User: The target is an Spx/MgsR family transcriptional regulator.

Target sequence: MSYLFVEYPKCTTCKRAKKWLDDHEVDYEDRHIVEKNPTAEELQKWIEKSELPIKKFFNTSGILYKEMNLSQKLKTLSEEEQIELLATNGMLVKRPILVGEDFVLVGFRDEAVWKETLKVNND

Starting nanobody, numbered sequentially along the chain: QWQLVESGGGLVQAGGSLRLSCTASGFTGSDGTMGWYRQTAGNEREWVAFILNPRSFIYADSVKGRFTISRDNAKNTVYLQMNSLKPEDTAVYYCAALGPYQITMSWGQGTPVTVSS

All structures and binding outcomes here are computed predictions rather than laboratory measurements.

Binder Leu52 contacts target Met68, Thr88 and Asn89, while Ser56 rests on target Thr88 and Tyr59 grazes target Lys73. What would you anticipate from Leu52Gly, Ser56Leu and Tyr59Ala together?

Expert: A decline in predicted binding, so the starting design remains the parent sequence. The mutant has no reliable placement on the target. Losing leucine's packing may contribute, but the mutations cannot be separated.

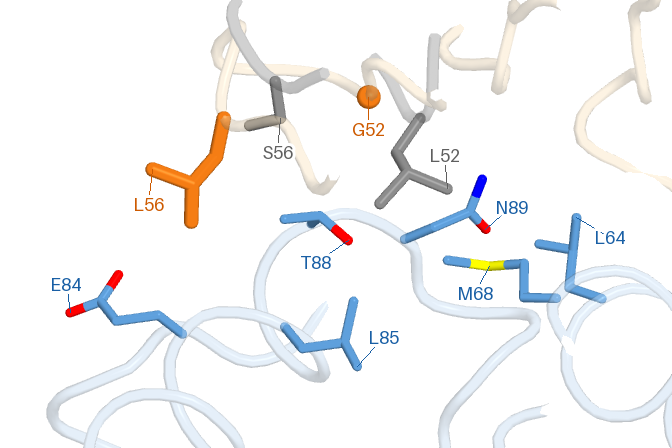
Leu52Gly and Ser56Leu near target Met68, Thr88 and Asn89, with old side chains gray, new ones orange and target residues blue. Dashes in these pictures mark polar contacts in a single prediction; some don't hold up in repeat predictions, and the text doesn't count them.

User: Binder Gly29 has no stable contact, and Thr104 brushes target Ile63. Would Gly29Val with Thr104Ser be predicted to mature affinity?

Expert: Yes, predicted affinity rises greatly, and this becomes the parent sequence. Val29 makes no lasting contact, and Ser104 only skims target Ile63, Leu64 and Glu67. However, the binder shifts: Leu52 gains packing on target Glu84 and Leu85, Tyr37 moves its hydrogen bond from the backbone of target Glu67 to that of Met68, and Thr33 loses its bond to target Asn89. This reseating may explain the gain.

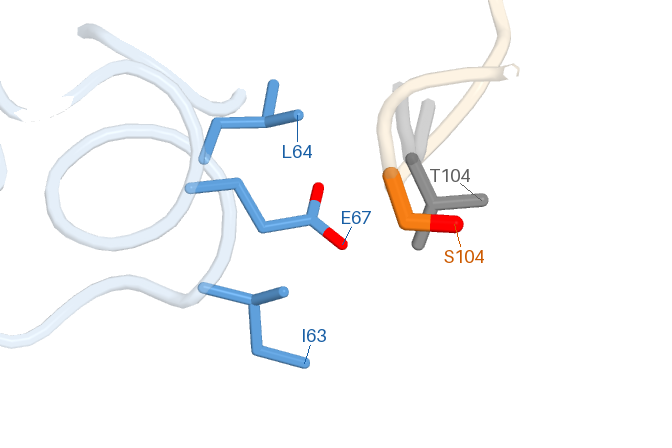
Thr104Ser near target Ile63, Leu64 and Glu67, with the old binder overlaid on the new pose.

User: Binder Pro100 hydrogen-bonds through its backbone to target Asn89. Does Pro100Lys give better predicted affinity than the parent sequence?

Expert: Yes, predicted affinity is better, and Lys100 is kept. That bond persists, while binder Tyr59 loses one to target Lys73, so the contacts leave the gain unexplained.

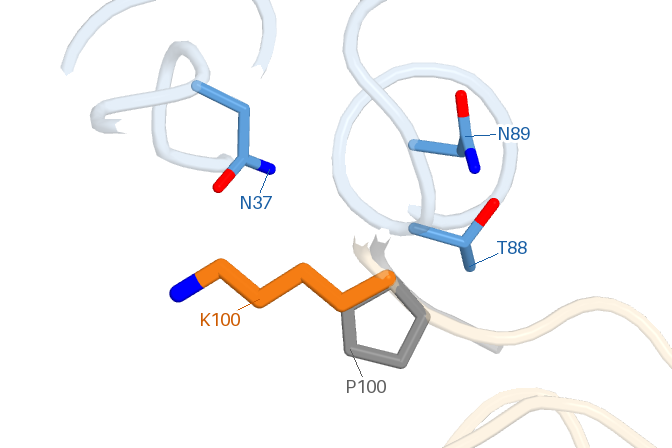
Pro100Lys beside target Asn37, Thr88 and Asn89.

User: Binder Gly32, in CDR1, has no consistent target contact. Would Gly32Asn disrupt binding?

Expert: No, modelled binding looks undisturbed, and the parent sequence stays. Asn32 finds no partner either, although binder Phe50 replaces Trp47 in packing against target Met68.

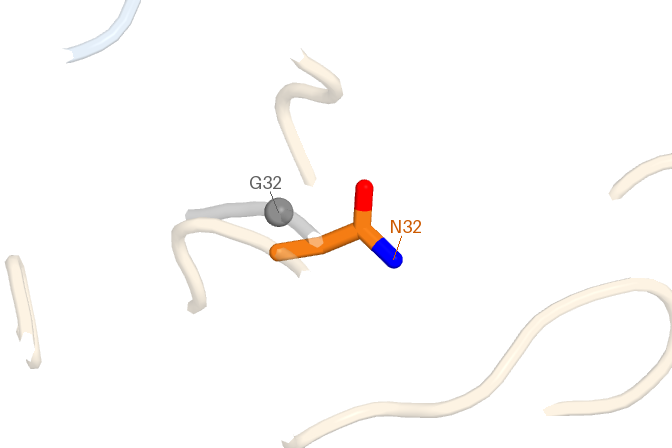
Gly32Asn, with no target residue near enough to draw.

User: Binder Lys100 holds the backbone bond to target Asn89. What do you expect from Lys100Ser?

Expert: Weaker predicted binding, so lysine stays. Serine makes the same bond. Lysine's positive charge may suit this acidic target surface, which neither serine nor proline could match.

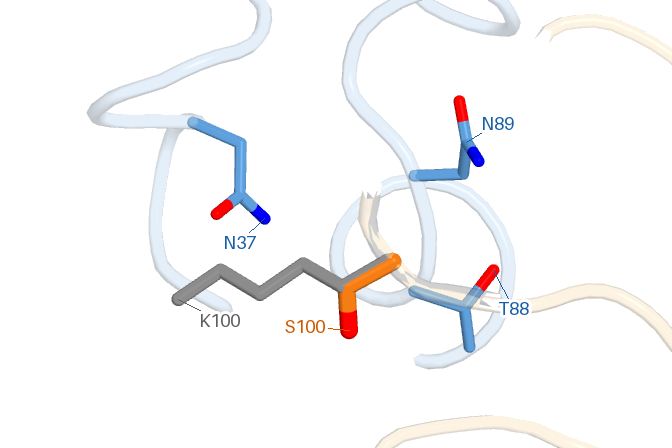
Lys100Ser beside target Asn37, Thr88 and Asn89.

User: In CDR3, Ile103 lies against target Met91, and Met105 against target Leu64, Glu67 and Met68. Would Ile103Arg with Met105Leu count as affinity-maturing?

Expert: No, computed affinity stays flat, and the pair is dropped. Arg103 keeps the Met91 contact and hydrogen-bonds to target Tyr8, but repulsion from nearby target Lys10 may offset that. Leu105 loses touch with target Leu64.

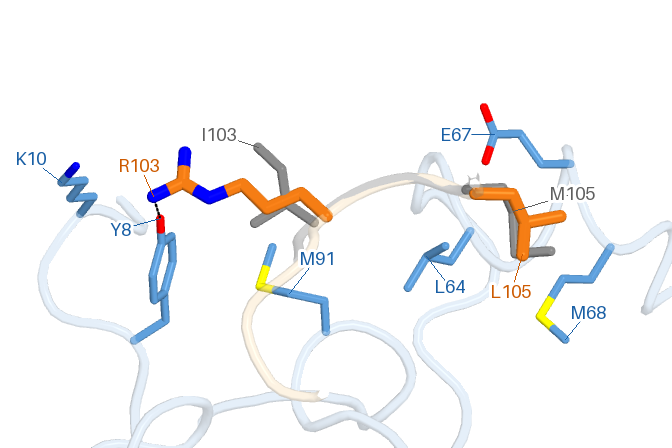
Ile103Arg and Met105Leu among target Tyr8, Lys10, Leu64, Glu67 and Met91.

User: Binder Leu52 nestles against target Glu84, Leu85 and Thr88, and Gly99's backbone bonds to target Asn89. Does Leu52Phe with Gly99Met improve on the parent sequence?

Expert: No, predicted affinity is poorer, and neither is kept. Phe52 loses target Leu85, while Met99 retains the backbone bond. The ring may fit this helix badly, or position 99 may need glycine's flexibility.

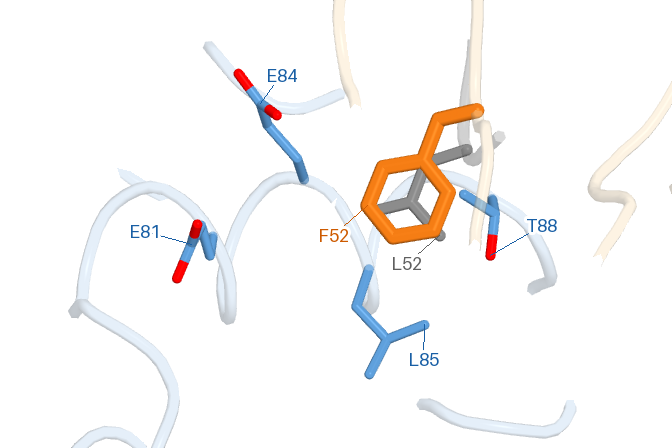
Leu52Phe against target Glu84, Leu85 and Thr88.

User: Binder Met105 touches target Leu64, Glu67 and Met68, with a backbone bond to Glu67. Would Met105Leu alone disrupt binding?

Expert: No, predicted binding is about the same, and the parent sequence stands. Leucine gives up target Leu64 but preserves the position's other contacts, so it seems an adequate hydrophobic substitute.

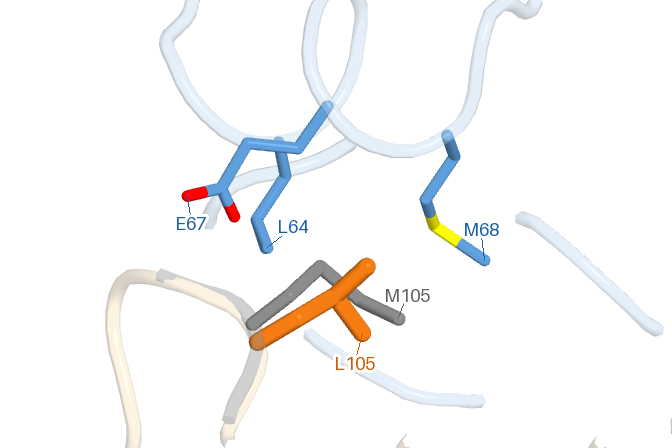
Met105Leu beside target Leu64, Glu67 and Met68.

User: Binder Leu98 sits against target Leu64 and Asn89, and Ser104 skims target Ile63, Leu64 and Glu67. What should follow from Leu98Asp with Ser104Gly?

Expert: A large predicted decline, and both are discarded. No dependable pose emerges. Placing a charge against target Leu64 is plausibly costly, and glycine may also loosen CDR3.

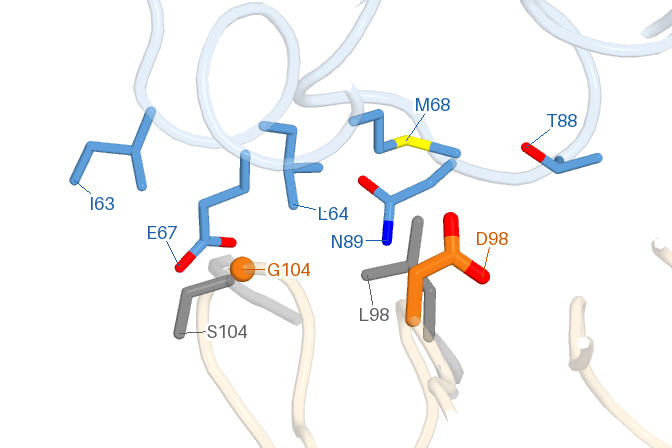
Leu98Asp and Ser104Gly overlaid on the earlier pose, near target Leu64, Glu67 and Asn89.

User: Binder Thr33 just reaches target Thr88, while Gly32 lacks a partner. Would Gly32Asn with Thr33Val mature affinity?

Expert: Yes, it is predicted to, and this mutant becomes the parent sequence. Val33 packs against target Thr88, and binder Glu46 gains a salt bridge to target Lys73. Since Gly32Asn alone is neutral, valine probably drives the gain, perhaps because a methyl packs here better than threonine's hydroxyl.

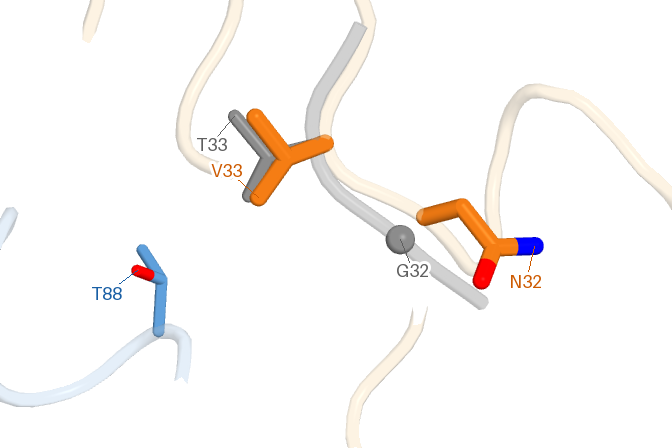
Thr33Val and Gly32Asn with target Thr88.

User: Binder Asp31 has no steady partner, Ser56 meets target Glu84, and Met105 meets target Leu64 and Glu67. Do Asp31Asn, Ser56Thr and Met105Leu give better affinity?

Expert: Yes, modelled affinity improves, and all three carry forward. Asn31 remains unengaged, Thr56 keeps target Glu84, and Leu105 keeps only target Glu67. Binder Trp47 adds a backbone bond to target Asn69. The earlier neutrality of Met105Leu points toward the other mutations or the combination, without isolating a cause.

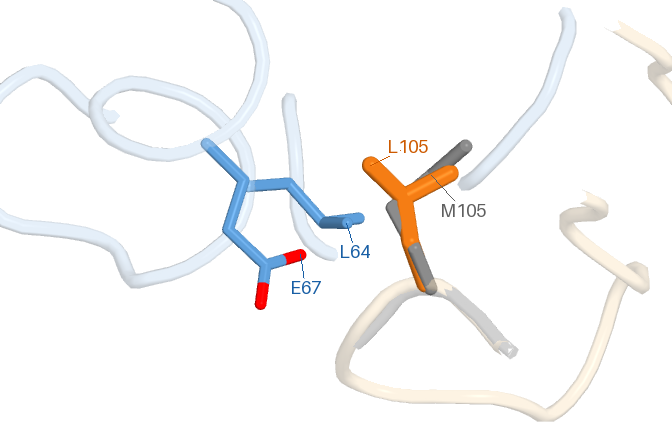
Met105Leu beside target Leu64 and Glu67.

User: Binder Tyr101 leans on Glu35 in a target loop. Would Tyr101Glu disrupt binding?

Expert: No, predicted binding holds level, and the parent sequence is unchanged. Glu101 only grazes target Val34, Glu35 and Asn89, suggesting that the ring's packing contributes little.

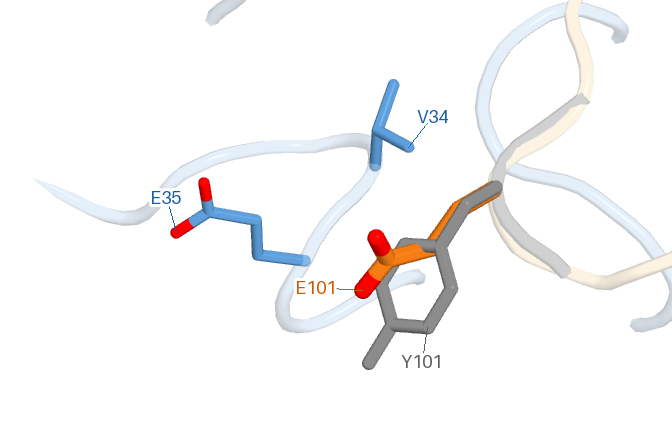
Tyr101Glu near target Val34 and Glu35.

User: Binder Asn53 hydrogen-bonds to target Glu84, Tyr101 contacts target Glu35, and Ser104 skims the target helix around Leu64. What do you anticipate from Asn53Arg, Tyr101Trp and Ser104Lys?

Expert: A steep fall in predicted binding, so none is kept. Arg53 loses the hydrogen bond despite its complementary charge, Trp101 adds target Val34, and Lys104 still only skims the helix. Binder Tyr37 also lets go of target Glu67. The lost bonds may outweigh the added packing.

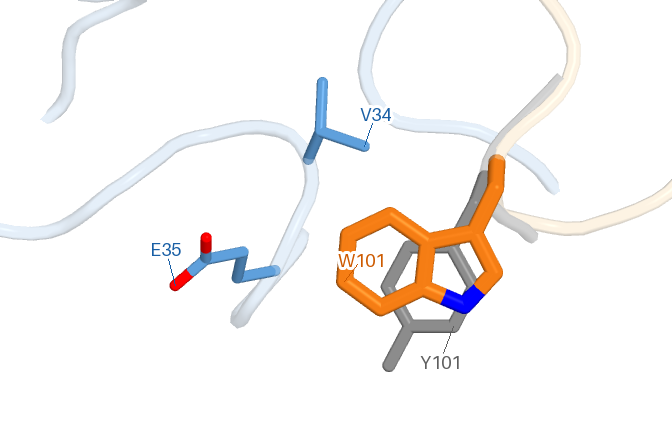
Tyr101Trp near target Val34 and Glu35.

User: In CDR2, Phe57 brushes target Glu81, and Ile58 rests on target Leu77 and Glu81. Would Phe57Asn with Ile58Met mature affinity?

Expert: No, predicted affinity erodes, and the pair is rejected. Both positions keep their contacts, but binder Trp47 loses its packing and hydrogen bond with target Met68, so the cost may be indirect.

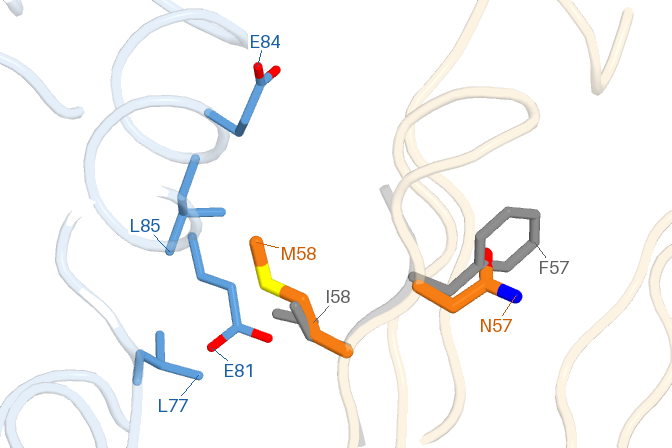
Phe57Asn and Ile58Met near target Leu77 and Glu81.

User: Binder Arg55 has no stable contact, Thr56 touches target Glu84, and Ile103 touches target Met91. Do Arg55Asp, Thr56Phe and Ile103Arg beat the parent sequence?

Expert: No, computed affinity is far poorer, and all are dropped. Phe56 spreads across target Glu84, Leu85 and Thr88, and the binder shifts. Arg103 leaves target Met91, and Val33 leaves target Thr88. The bulky ring may displace the binder, and Asp55 may be unwelcome near an acidic helix.

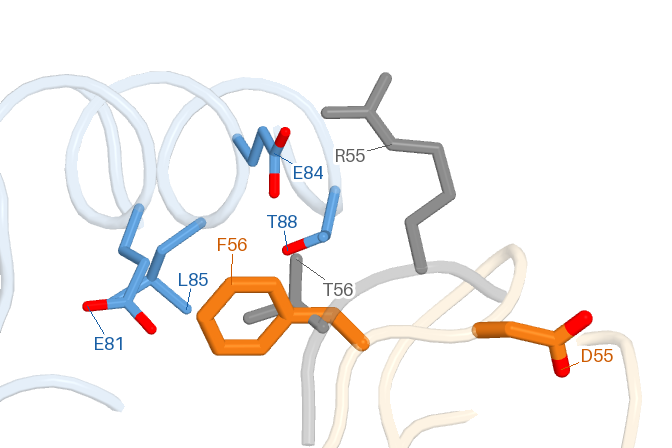
Thr56Phe and Arg55Asp near target Glu81, Glu84, Leu85 and Thr88, with the old binder overlaid on the new pose.

User: Binder Thr56, Tyr101 and Leu105 rest on target Glu84, Glu35 and Glu67, respectively. Would Thr56Ile, Tyr101Gln and Leu105Ala disrupt binding?

Expert: Yes, severe disruption is predicted, so the parent sequence stays. Ile56 keeps its contact, Gln101 touches only lightly, and Ala105 retains its backbone bond but loses its packing. Because position 101 tolerates glutamate, the shortened side chain at 105 or the lost hydroxyl at 56 seems likelier to matter.

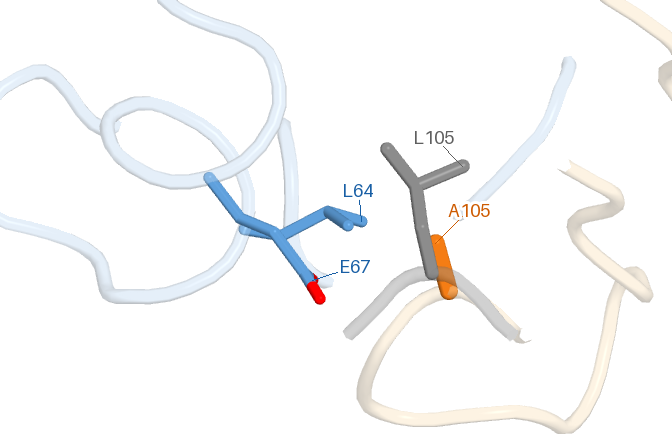
Leu105Ala beside target Leu64 and Glu67.

User: Binder Leu52 still contacts target Glu84, Leu85 and Thr88, and Gly99 bonds to target Asn89. What would you expect from Leu52Trp with Gly99Gln?

Expert: A large decline in predicted binding, and neither is kept. Trp52 additionally reaches target Leu77, and Gln99 keeps the backbone bond, but the binder's framework loses hydrogen bonds to target Met68 and Asn69. Extra bulk at either position may pry it away.

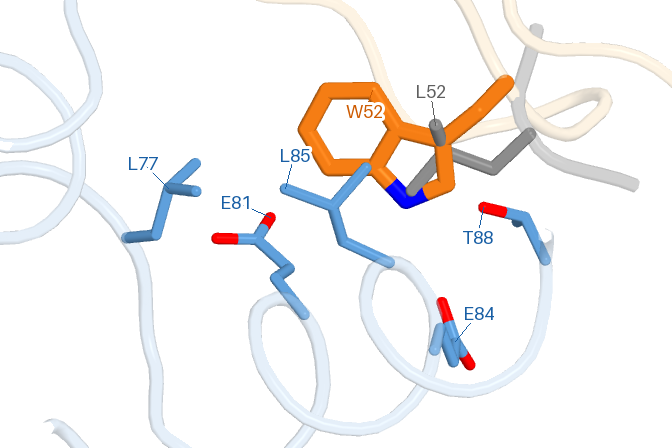
Leu52Trp among target Leu77, Glu84, Leu85 and Thr88.

User: Which design ranks best overall?

Expert: The one carrying Gly29Val, Asp31Asn, Gly32Asn, Thr33Val, Ser56Thr, Pro100Lys, Thr104Ser and Met105Leu. It has a confidently modelled interface and is predicted to bind far better than the start.

Its sequence: QWQLVESGGGLVQAGGSLRLSCTASGFTVSNNVMGWYRQTAGNEREWVAFILNPRTFIYADSVKGRFTISRDNAKNTVYLQMNSLKPEDTAVYYCAALGKYQISLSWGQGTPVTVSS

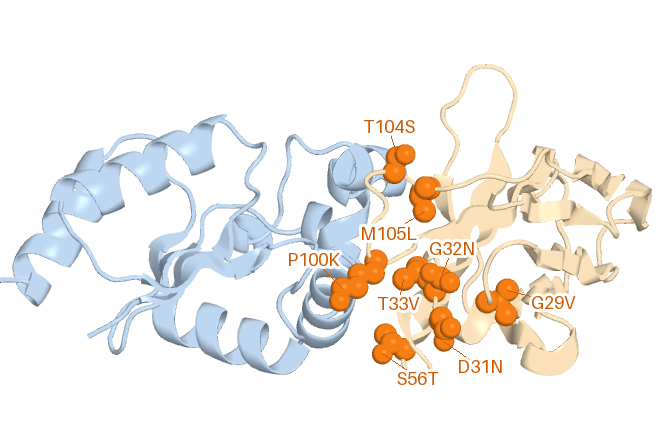
The whole final complex, with the target pale blue, the binder pale orange and the mutated side chains as orange spheres.

User: What does this target want from a binder?

Expert: The predictions favor medium-sized aliphatic side chains against its helices: binder Val33 on target Thr88, Leu52 on target Glu84, Leu85 and Thr88, Ile58 on target Leu77, Leu98 on target Leu64, and leucine or methionine at 105 on target Glu67.

They also favor keeping the polar contacts around that packing. Framework Tyr37 and Trp47 bond to the target backbone at Glu67 and Met68, Glu46 pairs with target Lys73, Asn53 bonds to target Glu84, and the CDR3 backbone holds target Asn89. Lysine is preferred at binder position 100, while 101 appears more forgiving.

The predictions argue against glycine or aromatics at binder position 52, large residues at 56 or 99, aspartate at 98 and alanine at 105, although each appears only alongside other mutations. Added local packing seems a poor trade when it loosens the framework's modelled grip.